# Edits to a minibinder for a bacterial DUF1579 protein

The target was a bacterial DUF1579 domain-containing protein.

Target sequence: MAATSAPSGAHDFDFQFGEWRVHHRVKRPATKDWMEFDGTSSVRPVMGGSANVEDNRFDKASGVTRGVALRAFDQETGLWAIWWVDGRAPHGPIDPPVKGRFDKGVGTFYSDGAIDGKAMRVRYTWSRITPRSARWEQAYSFDGEKSWDTNWVMDFERTS

Starting minibinder: MIENIVNKKNGQYKLRDKDGNIFFLEITEEYITVSSYSSSTSQSIILSSVDITGKSKEEIKKILEKLFEKYGLEYEIQ

The two are predicted to dock like this:
């Protein structure tokens, strides 16, 4: 039986195939000020459709940066894994992937980090998904997921 | 090293501490940010951001010296 969009989850990122203009808002630590810049995203399927590659360009005032995300779906666990390669450090160490899933059109993924020795949980959310638009958000929790501070928002608008 | 950063208007630098951990320093006319490397998301974790709008080169040098000391950064890479 060929998989449909609901049972396997392997098609959860199909909405993103194509080319996108991306608007970024990033909150600076210790202030409430947000930085803004634009970029692009280009997404295509690999591994016969069970994985995809997101090729990103960030048009920052400090200079253009690039990075690639590889996302792969595992049918046995029902989870996506996401790896990132930062073009500024292409041979940097590779961490274990961020893992998550989509539920009712919302993708939720987690990792961990620390700032100044203070540990936090990191949450990444894909939401507001339509054929022509999507939103990605990053948030930190310093209190065991009791509250979340959103500090990066990407608004995608399809260009092809 | 720091002098090279001070003389640029906009720039991005890959830096390391003594243990080899990777950091990114970004400078514009308005701010300096220091971020930690990450391979698990589309962005690094921003550790510090300092507003430098209108500051002199000497003031920016002192800010950079404090940031290098705070994170144990050993030299700049172009």
């Amino acid at each position: 039986m060929a998989a449909t969009s609901a049972p396997s989850g392997a098609h959860d990122f199909d909405f993103q195939f194509g080319e996108w203009r991306v608007h970024h808002r990033v909150k600076r630590p210790a202030t409430k000020d947000w930085m803004e810049f634009d970029g692009t995203s280009s997404v295509r399927p690999v591994m016969g459709g069970s994985a995809n590659v997101e090729d990103n360009r960030f048009d920052k005032a400090s200079g253009v940066t690039r990075g690639v995300a590889l996302r792969a779906f595992d049918q046995e666990t029902g989870l996506w894994a996401i790896w990132w390669v930062d073009g500024r450090a292409p041979h940097g160490p590779i961490d274990p992937p961020v893992k998550g899933r989509f539920d009712k059109g919302v993708g939720t993924f987690y990792s961990d980090g620390a700032i100044d020795g203070k540990a936090m949980r990191v949450r990444y959310t894909w939401s507001r998904i339509t054929p022509r638009s999507a939103r990605w958000e990053q948030a930190y929790s310093f209190d065991g997921e009791k509250s979340w501070d959103t500090n990066w928002v990407m608004d995608f608008e399809r260009t092809s | 090293m720091i002098e090279n950063i001070v003389n640029k208007k906009n720039g991005q630098y890959k830096l390391r501490d003594k243990d080899g951990n990777i950091f990114f320093l970004e400078i514009t006319e308005e701010y300096i940010t220091v971020s930690s490397y990450s391979s698990s998301t589309s962005q690094s974790i921003i550790l510090s951001s300092v507003d430098i709008t209108g500051k002199s080169k000497e003031e920016i040098k002192k800010i950079l010296e404090k940031l290098f000391e705070k994170y144990g950064l050993e030299y700049e890479i172009q």

All structures and effects on binding here are a model's predictions, presumably reasonable but never measured.

## S to P at position 42, Q to D at position 43

With these loop edits, binding was predicted to be better than the starting design's. Binder S42 had rested only on target W84, whereas proline's nonpolar ring also reached W136, W152 and M154. Binder D43 kept glutamine's contact with target W152, added F58 and formed salt bridges to K60 and R88, which plausibly outweighed repulsion from nearby D86. Either edit could have driven the gain, and this mutant became the current lead.

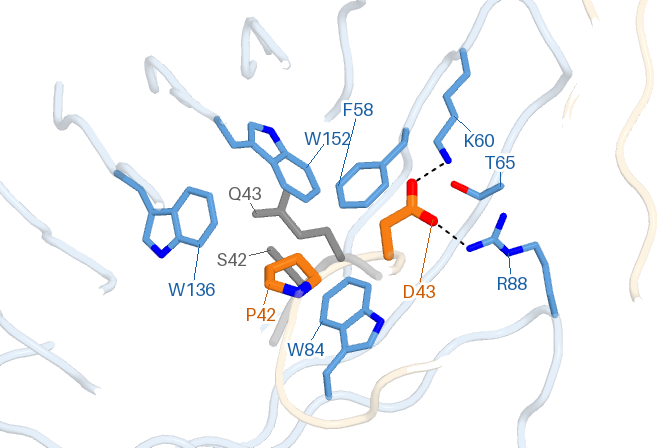
S to P at position 42 and Q to D at position 43 near target W84, R88 and W136, with old side chains gray, new ones orange and target residues blue. Dashes in these pictures mark polar contacts in a single prediction; some don't hold up in repeat predictions, and the text doesn't count them.

## N to F at position 10, F to W at 24, S to F at 38, Y to T at 71

This mutant's predicted affinity fell sharply, and it could not be placed reliably. Of the replaced binder residues, only F24 had made substantial contact, lying on a strand against target D86, R88 and A89. Tryptophan may have fitted poorly there, but the cause stayed uncertain.

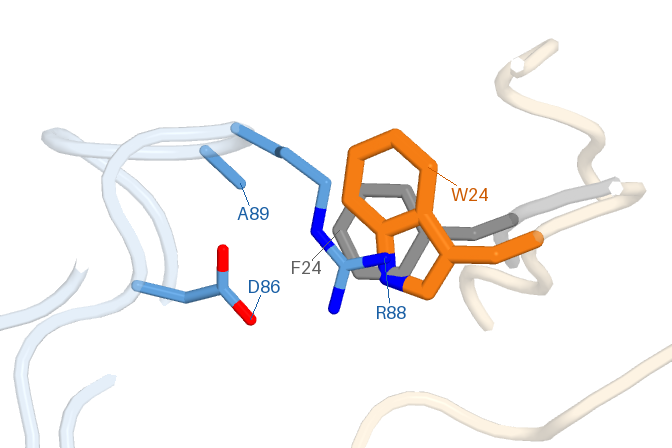
F to W at position 24, with target D86, R88 and A89.

## I to F at position 22, F to M at 24, S to N at 39, P to E at 42

Modelled binding with these edits worsened greatly, leaving no dependable arrangement. Binder I22 and F24 had covered target A89, while S39 had hydrogen-bonded to target W84 and D95. Glutamate in place of binder P42 would have brought charge among tryptophans, a possible burial penalty.

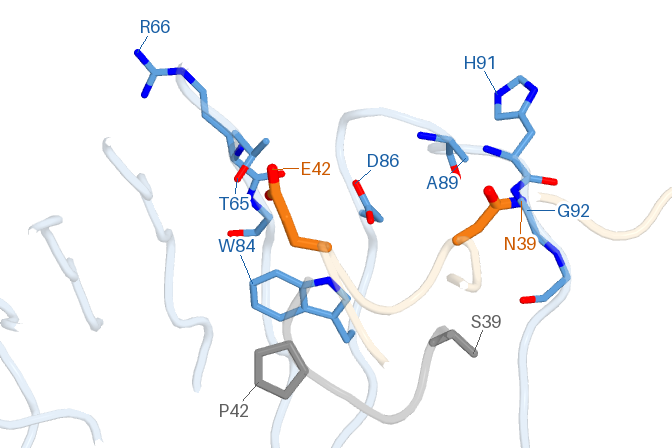
P to E at position 42 and S to N at position 39, laid onto the earlier pose near target W84 and D86.

## I to V at position 22, S to A at 38, P to A at 42, D to P at 43

Once these edits were made, binding was expected to be much poorer. Binder A42 retained only target W136, and the shorter V22 merely grazed target A89. Binder P43 lay against aromatic rings but could not replace aspartate's salt bridges. The backbone hydrogen bond between binder S39 and target W84 also disappeared, suggesting that the loop had shifted.

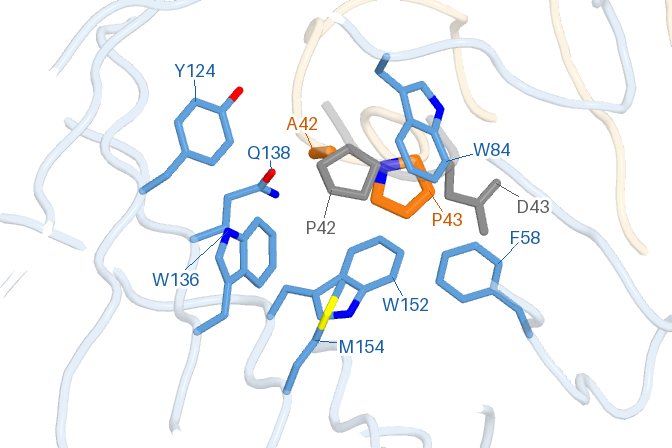
D to P at position 43 and P to A at position 42, with target F58, W84 and W136.

## Y to K at position 31, Y to K at 37, D to Y at 43, I to V at 46

The computed affinity dropped steeply. Binder K31 still touched target M35, but K37 lost the aromatic ring's contacts with target D86 and A89. Binder Y43 spread across the target's tryptophans, apparently without compensating for the missing salt bridges, and V46 moved from target P29 to R28.

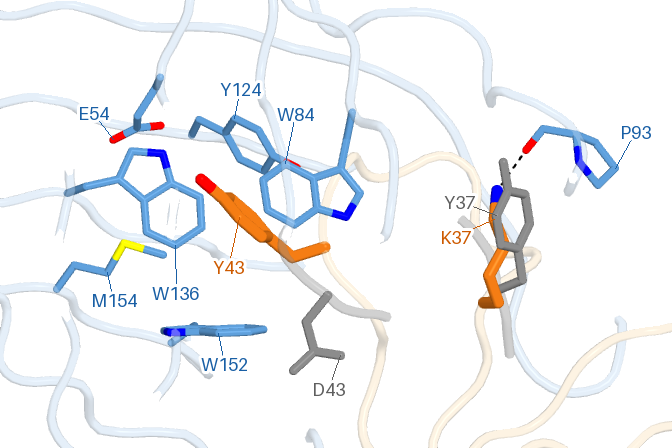
D to Y at position 43 and Y to K at position 37, with target W84, P93 and W152.

## G to A at position 11, S to R at 49

Predicted binding with this pair deteriorated badly, with no trustworthy placement. Binder S49 had rested against target R28, so an arginine there might have been repelled. Binder G11 had hardly touched the target, though its flexibility may have mattered to the fold.

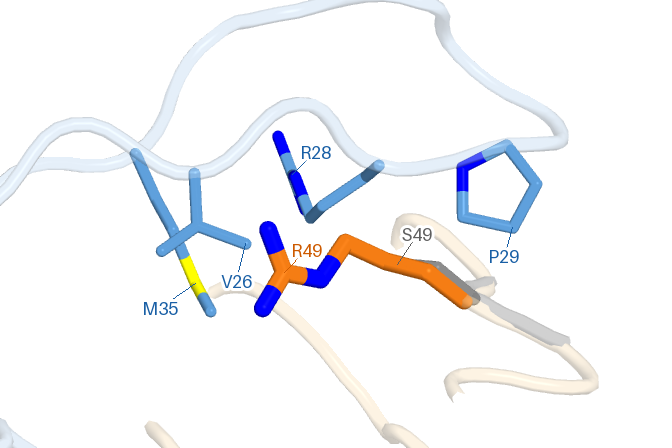
S to R at position 49, laid onto the earlier pose near target R28 and M35.

## E to R at position 26, T to S at 41, P to Y at 42, I to V at 46

With these substitutions, binding was likely to be far poorer, and the model settled on no convincing complex. Binder E26 had paired with target K60 and R88, making charge reversal an obvious suspect. Tyrosine also added considerable bulk at binder position 42, so the blame could not be assigned.

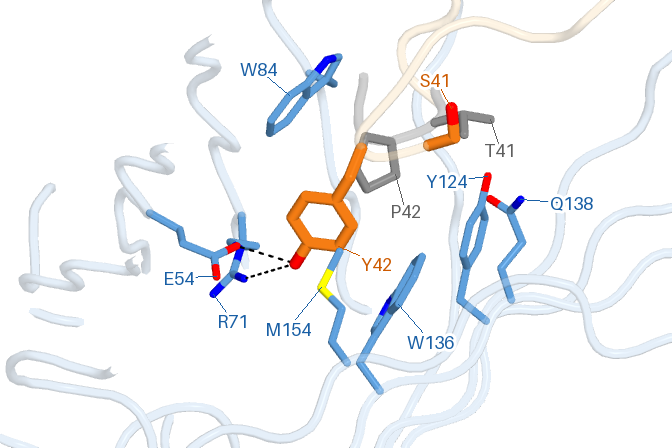
P to Y at position 42 and T to S at position 41, with target W84, Y124 and W136.

## I to K at position 27, T to D at 28, S to T at 40, T to Q at 41

This mutant's predicted affinity increased. Binder T41 had only hydrogen-bonded to target Y124. The longer glutamine lay against target V122, Y124 and Y140, and its amide bonded to Q138 and Y140, suiting a partly polar surface. Binder T40, with its extra methyl, reached target V98 while keeping the backbone bond to Y124.

Binder K27 stayed peripheral, D28 lost contact with target S62, and binder K70 lost its salt bridge to target D116. The loop edits seemed the likeliest source of the gain, though neither was isolated. All four were carried forward in the current lead.

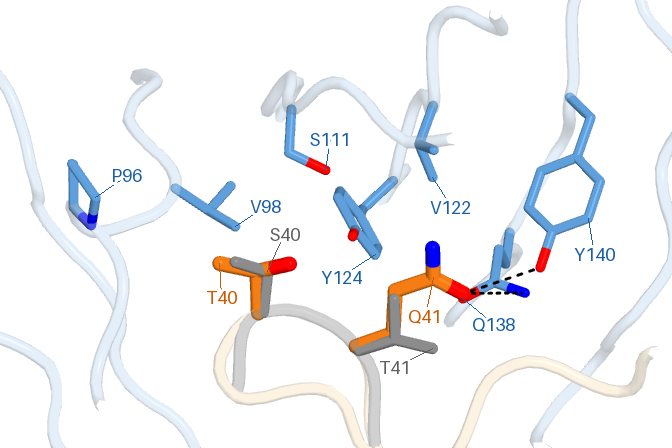
T to Q at position 41 and S to T at position 40, with target V98, Y124, Q138 and Y140.

## P to S at position 42, S to W at 49

Modelled binding with these edits weakened greatly. Binder S42 traded proline's nonpolar packing for a hydrogen bond to target Q138, while binder Q41 lost its own bond to that residue. Binder W49 gained contact with target V26 and M35, which apparently could not offset the disturbed loop.

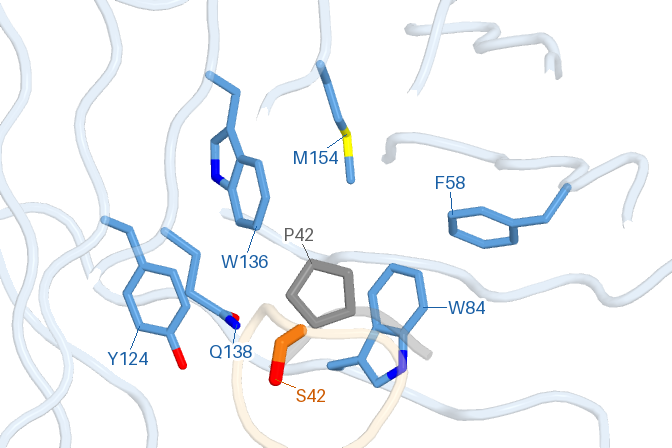
P to S at position 42, with target W84, W136, Q138 and M154.

## I to V at position 22, S to N at 44

After these modest changes, binding was expected to be much poorer. Binder V22 still touched target A89, and N44 gained a hydrogen bond to target R88 where serine had made little contact. The binder docked differently, however, and these local contacts did not explain the loss.

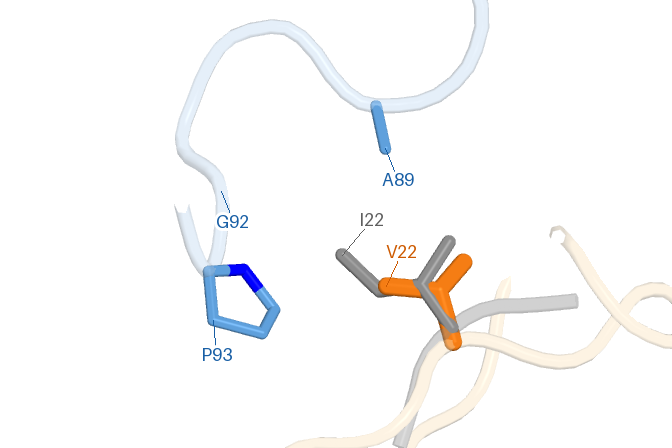
I to V at position 22, with target A89, G92 and P93.

## K to F at position 14, Y to E at 37

The computed affinity decreased sharply, and the binding mode was unresolved. Binder K14 had hydrogen-bonded to the backbone of target R88, which phenylalanine's side chain cannot do. Binder Y37 had covered target D86, A89, G92 and P93, so glutamate would have removed a ring and risked repulsion from D86.

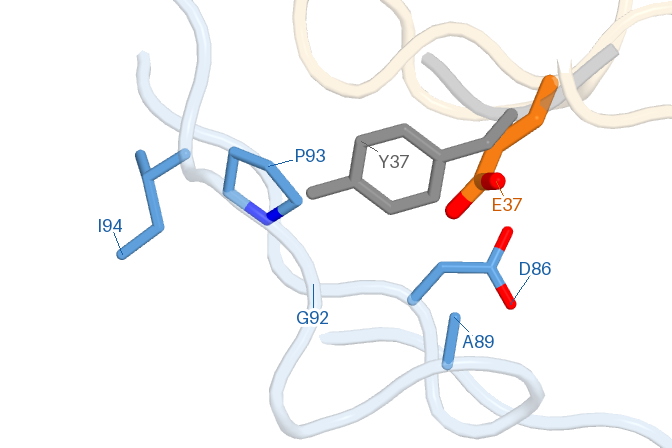
Y to E at position 37, with target D86, A89, G92 and P93.

## F to E at position 24, T to W at 40

Predicted binding with this pair was much worse, and no credible complex emerged. Glutamate removed the binder ring that had covered target D86, R88 and A89. Tryptophan may also have been too large for the space that binder T40 had occupied beside target V98.

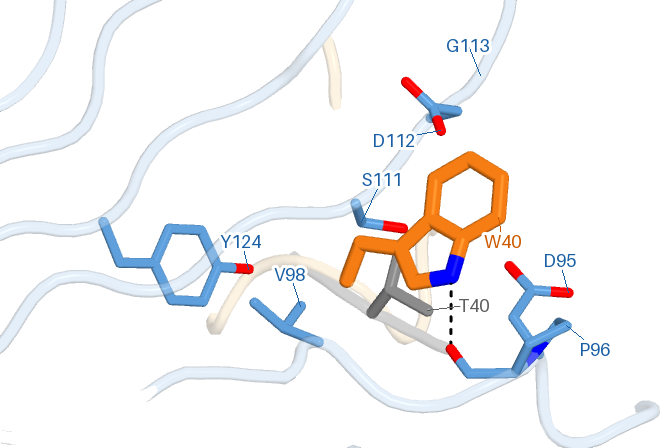
T to W at position 40, with target V98, S111 and Y124.

## F to M at position 24, Q to E at 41, D to I at 43, S to A at 48

With these edits in place, binding was likely to be far poorer. Binder M24 retained only target R88. Binder E41, similar to glutamine in shape but charged and lacking its hydrogen-bond donor, only brushed the target. Binder I43 exchanged salt bridges for nonpolar contacts, and S39 again lost its backbone bond to target W84.

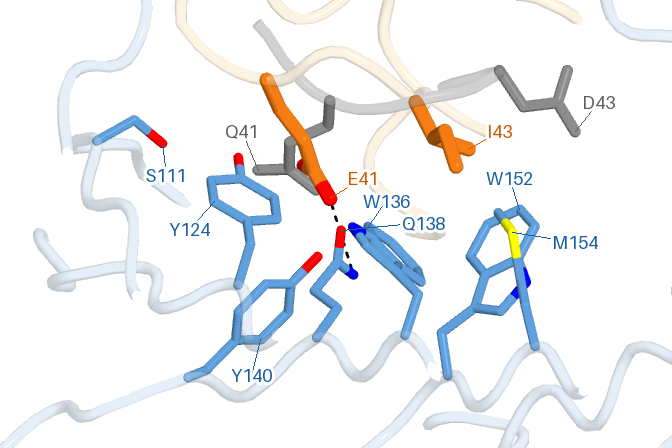
Q to E at position 41 and D to I at position 43, with target Y124, Q138 and W152.

## K to S at position 27, S to A at 38, P to F at 42, L to Y at 47

This mutant's modelled affinity fell heavily. Binder F42 kept proline's partners and added target N56 and F58, but binder S39 came away from target W84 and I94. The larger ring may have displaced the loop. Binder Y47 stayed on target I115, while positions 27 and 38 offered little contact before or after.

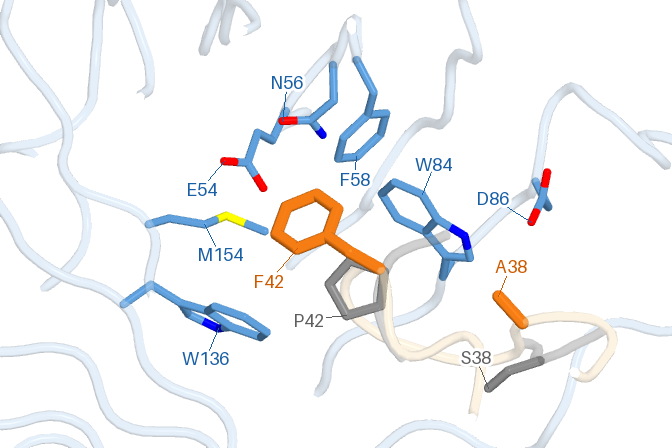
P to F at position 42 and S to A at position 38, with target N56, F58 and W84.

## K to E at position 14, D to T at 17, Q to V at 41, D to H at 43

Computed binding with these edits worsened markedly. Binder V41, short and nonpolar, lost glutamine's packing and hydrogen bonds. Binder H43 sat among the target's aromatics without salt bridges, and E14 gave up lysine's bond to target R88. Binder position 17 remained off the interface.

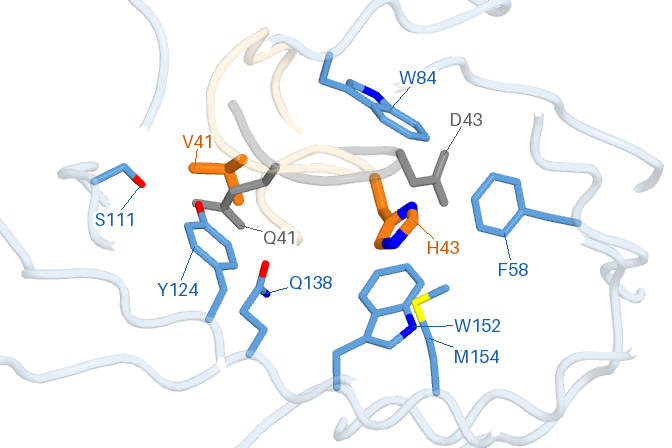
D to H at position 43 and Q to V at position 41, with target F58, Y124 and Q138.

## T to Y at position 40, P to L at 42

With these larger side chains, binding was expected to be much poorer. Binder Y40 left target V98 for D112 and G113, while L42 gained backbone hydrogen bonds but lost target W136 and M154. Binder Q41 and D43 also lost contacts, suggesting that the loop had been reseated.

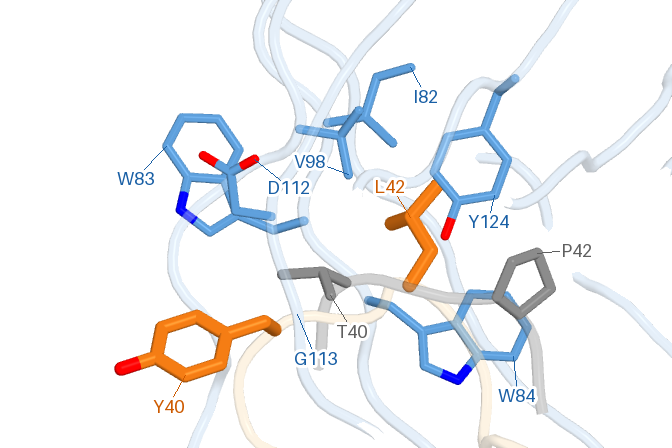
P to L at position 42 and T to Y at position 40 near target W84, V98 and Y124, with the old binder laid onto the new pose.

## D to E at position 28, T to M at 40, D to A at 43, S to A at 48

The predicted affinity decreased, though less drastically. Binder E28 regained target S62, and M40 kept target V98 but lost the backbone bond to Y124. Binder A43 lost the salt bridges, and Q41 shifted toward target E54 and W84. Alanine's small size perhaps limited the disruption.

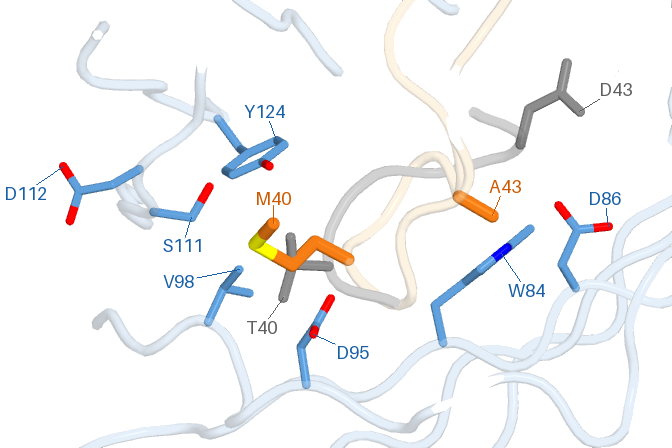
D to A at position 43 and T to M at position 40, with target W84, D86 and V98.

## Q to K at position 12, Y to F at 37

Modelled binding with this pair declined steeply, and the binder took a different position. Binder K12 lost glutamine's hydrogen bonds to target S62 and G63. Binder F37, lacking the hydroxyl, no longer bonded to the backbone of target G92 and P93. Either loss could have released the original arrangement.

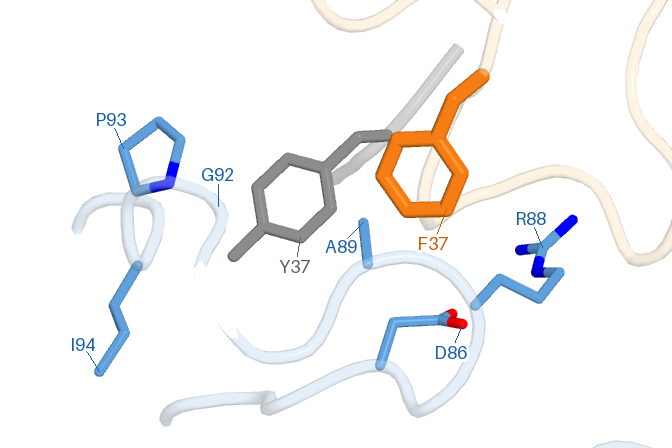
Y to F at position 37, with target D86, R88, G92 and P93.

## The resulting design

The best design overall carried K27, D28, T40, Q41, P42 and D43. It was predicted to bind better than the starting design, through a confidently modelled interface.

Final sequence: MIENIVNKKNGQYKLRDKDGNIFFLEKDEEYITVSSYSSTQPDSIILSSVDITGKSKEEIKKILEKLFEKYGLEYEIQ

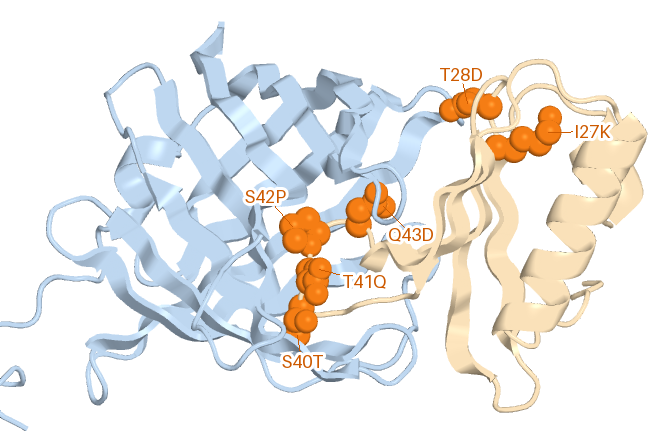
The final complex, with the target pale blue, the binder pale orange and side chains that differ from the start as orange spheres.

## What the target wants from a binder

Because edits came in groups, individual preferences remained inferences. The predictions favored a closely fitted binder loop: S39 bonded to the backbone of target W84, a small T40 beside target V98, a neutral Q41 amide reaching target Q138 and Y140, and a compact P42 against target W84, W136 and M154.

They also favored acids at binder positions 26 and 43, facing target K60 and R88. Around these, binder I22, F24 and Y37 supplied nonpolar cover for target A89, while Q12, K14 and Y37 bonded to the target's backbone. Binder positions 45 to 47 added hydrophobic contact with target I115 and P29.

The predictions argued against bulk at binder positions 40 and 42, losing either acid, replacing the rings at 24 and 37, or placing a positive charge beside target R28. Extra local contact generally failed to pay when the loop lost its existing hydrogen bonds.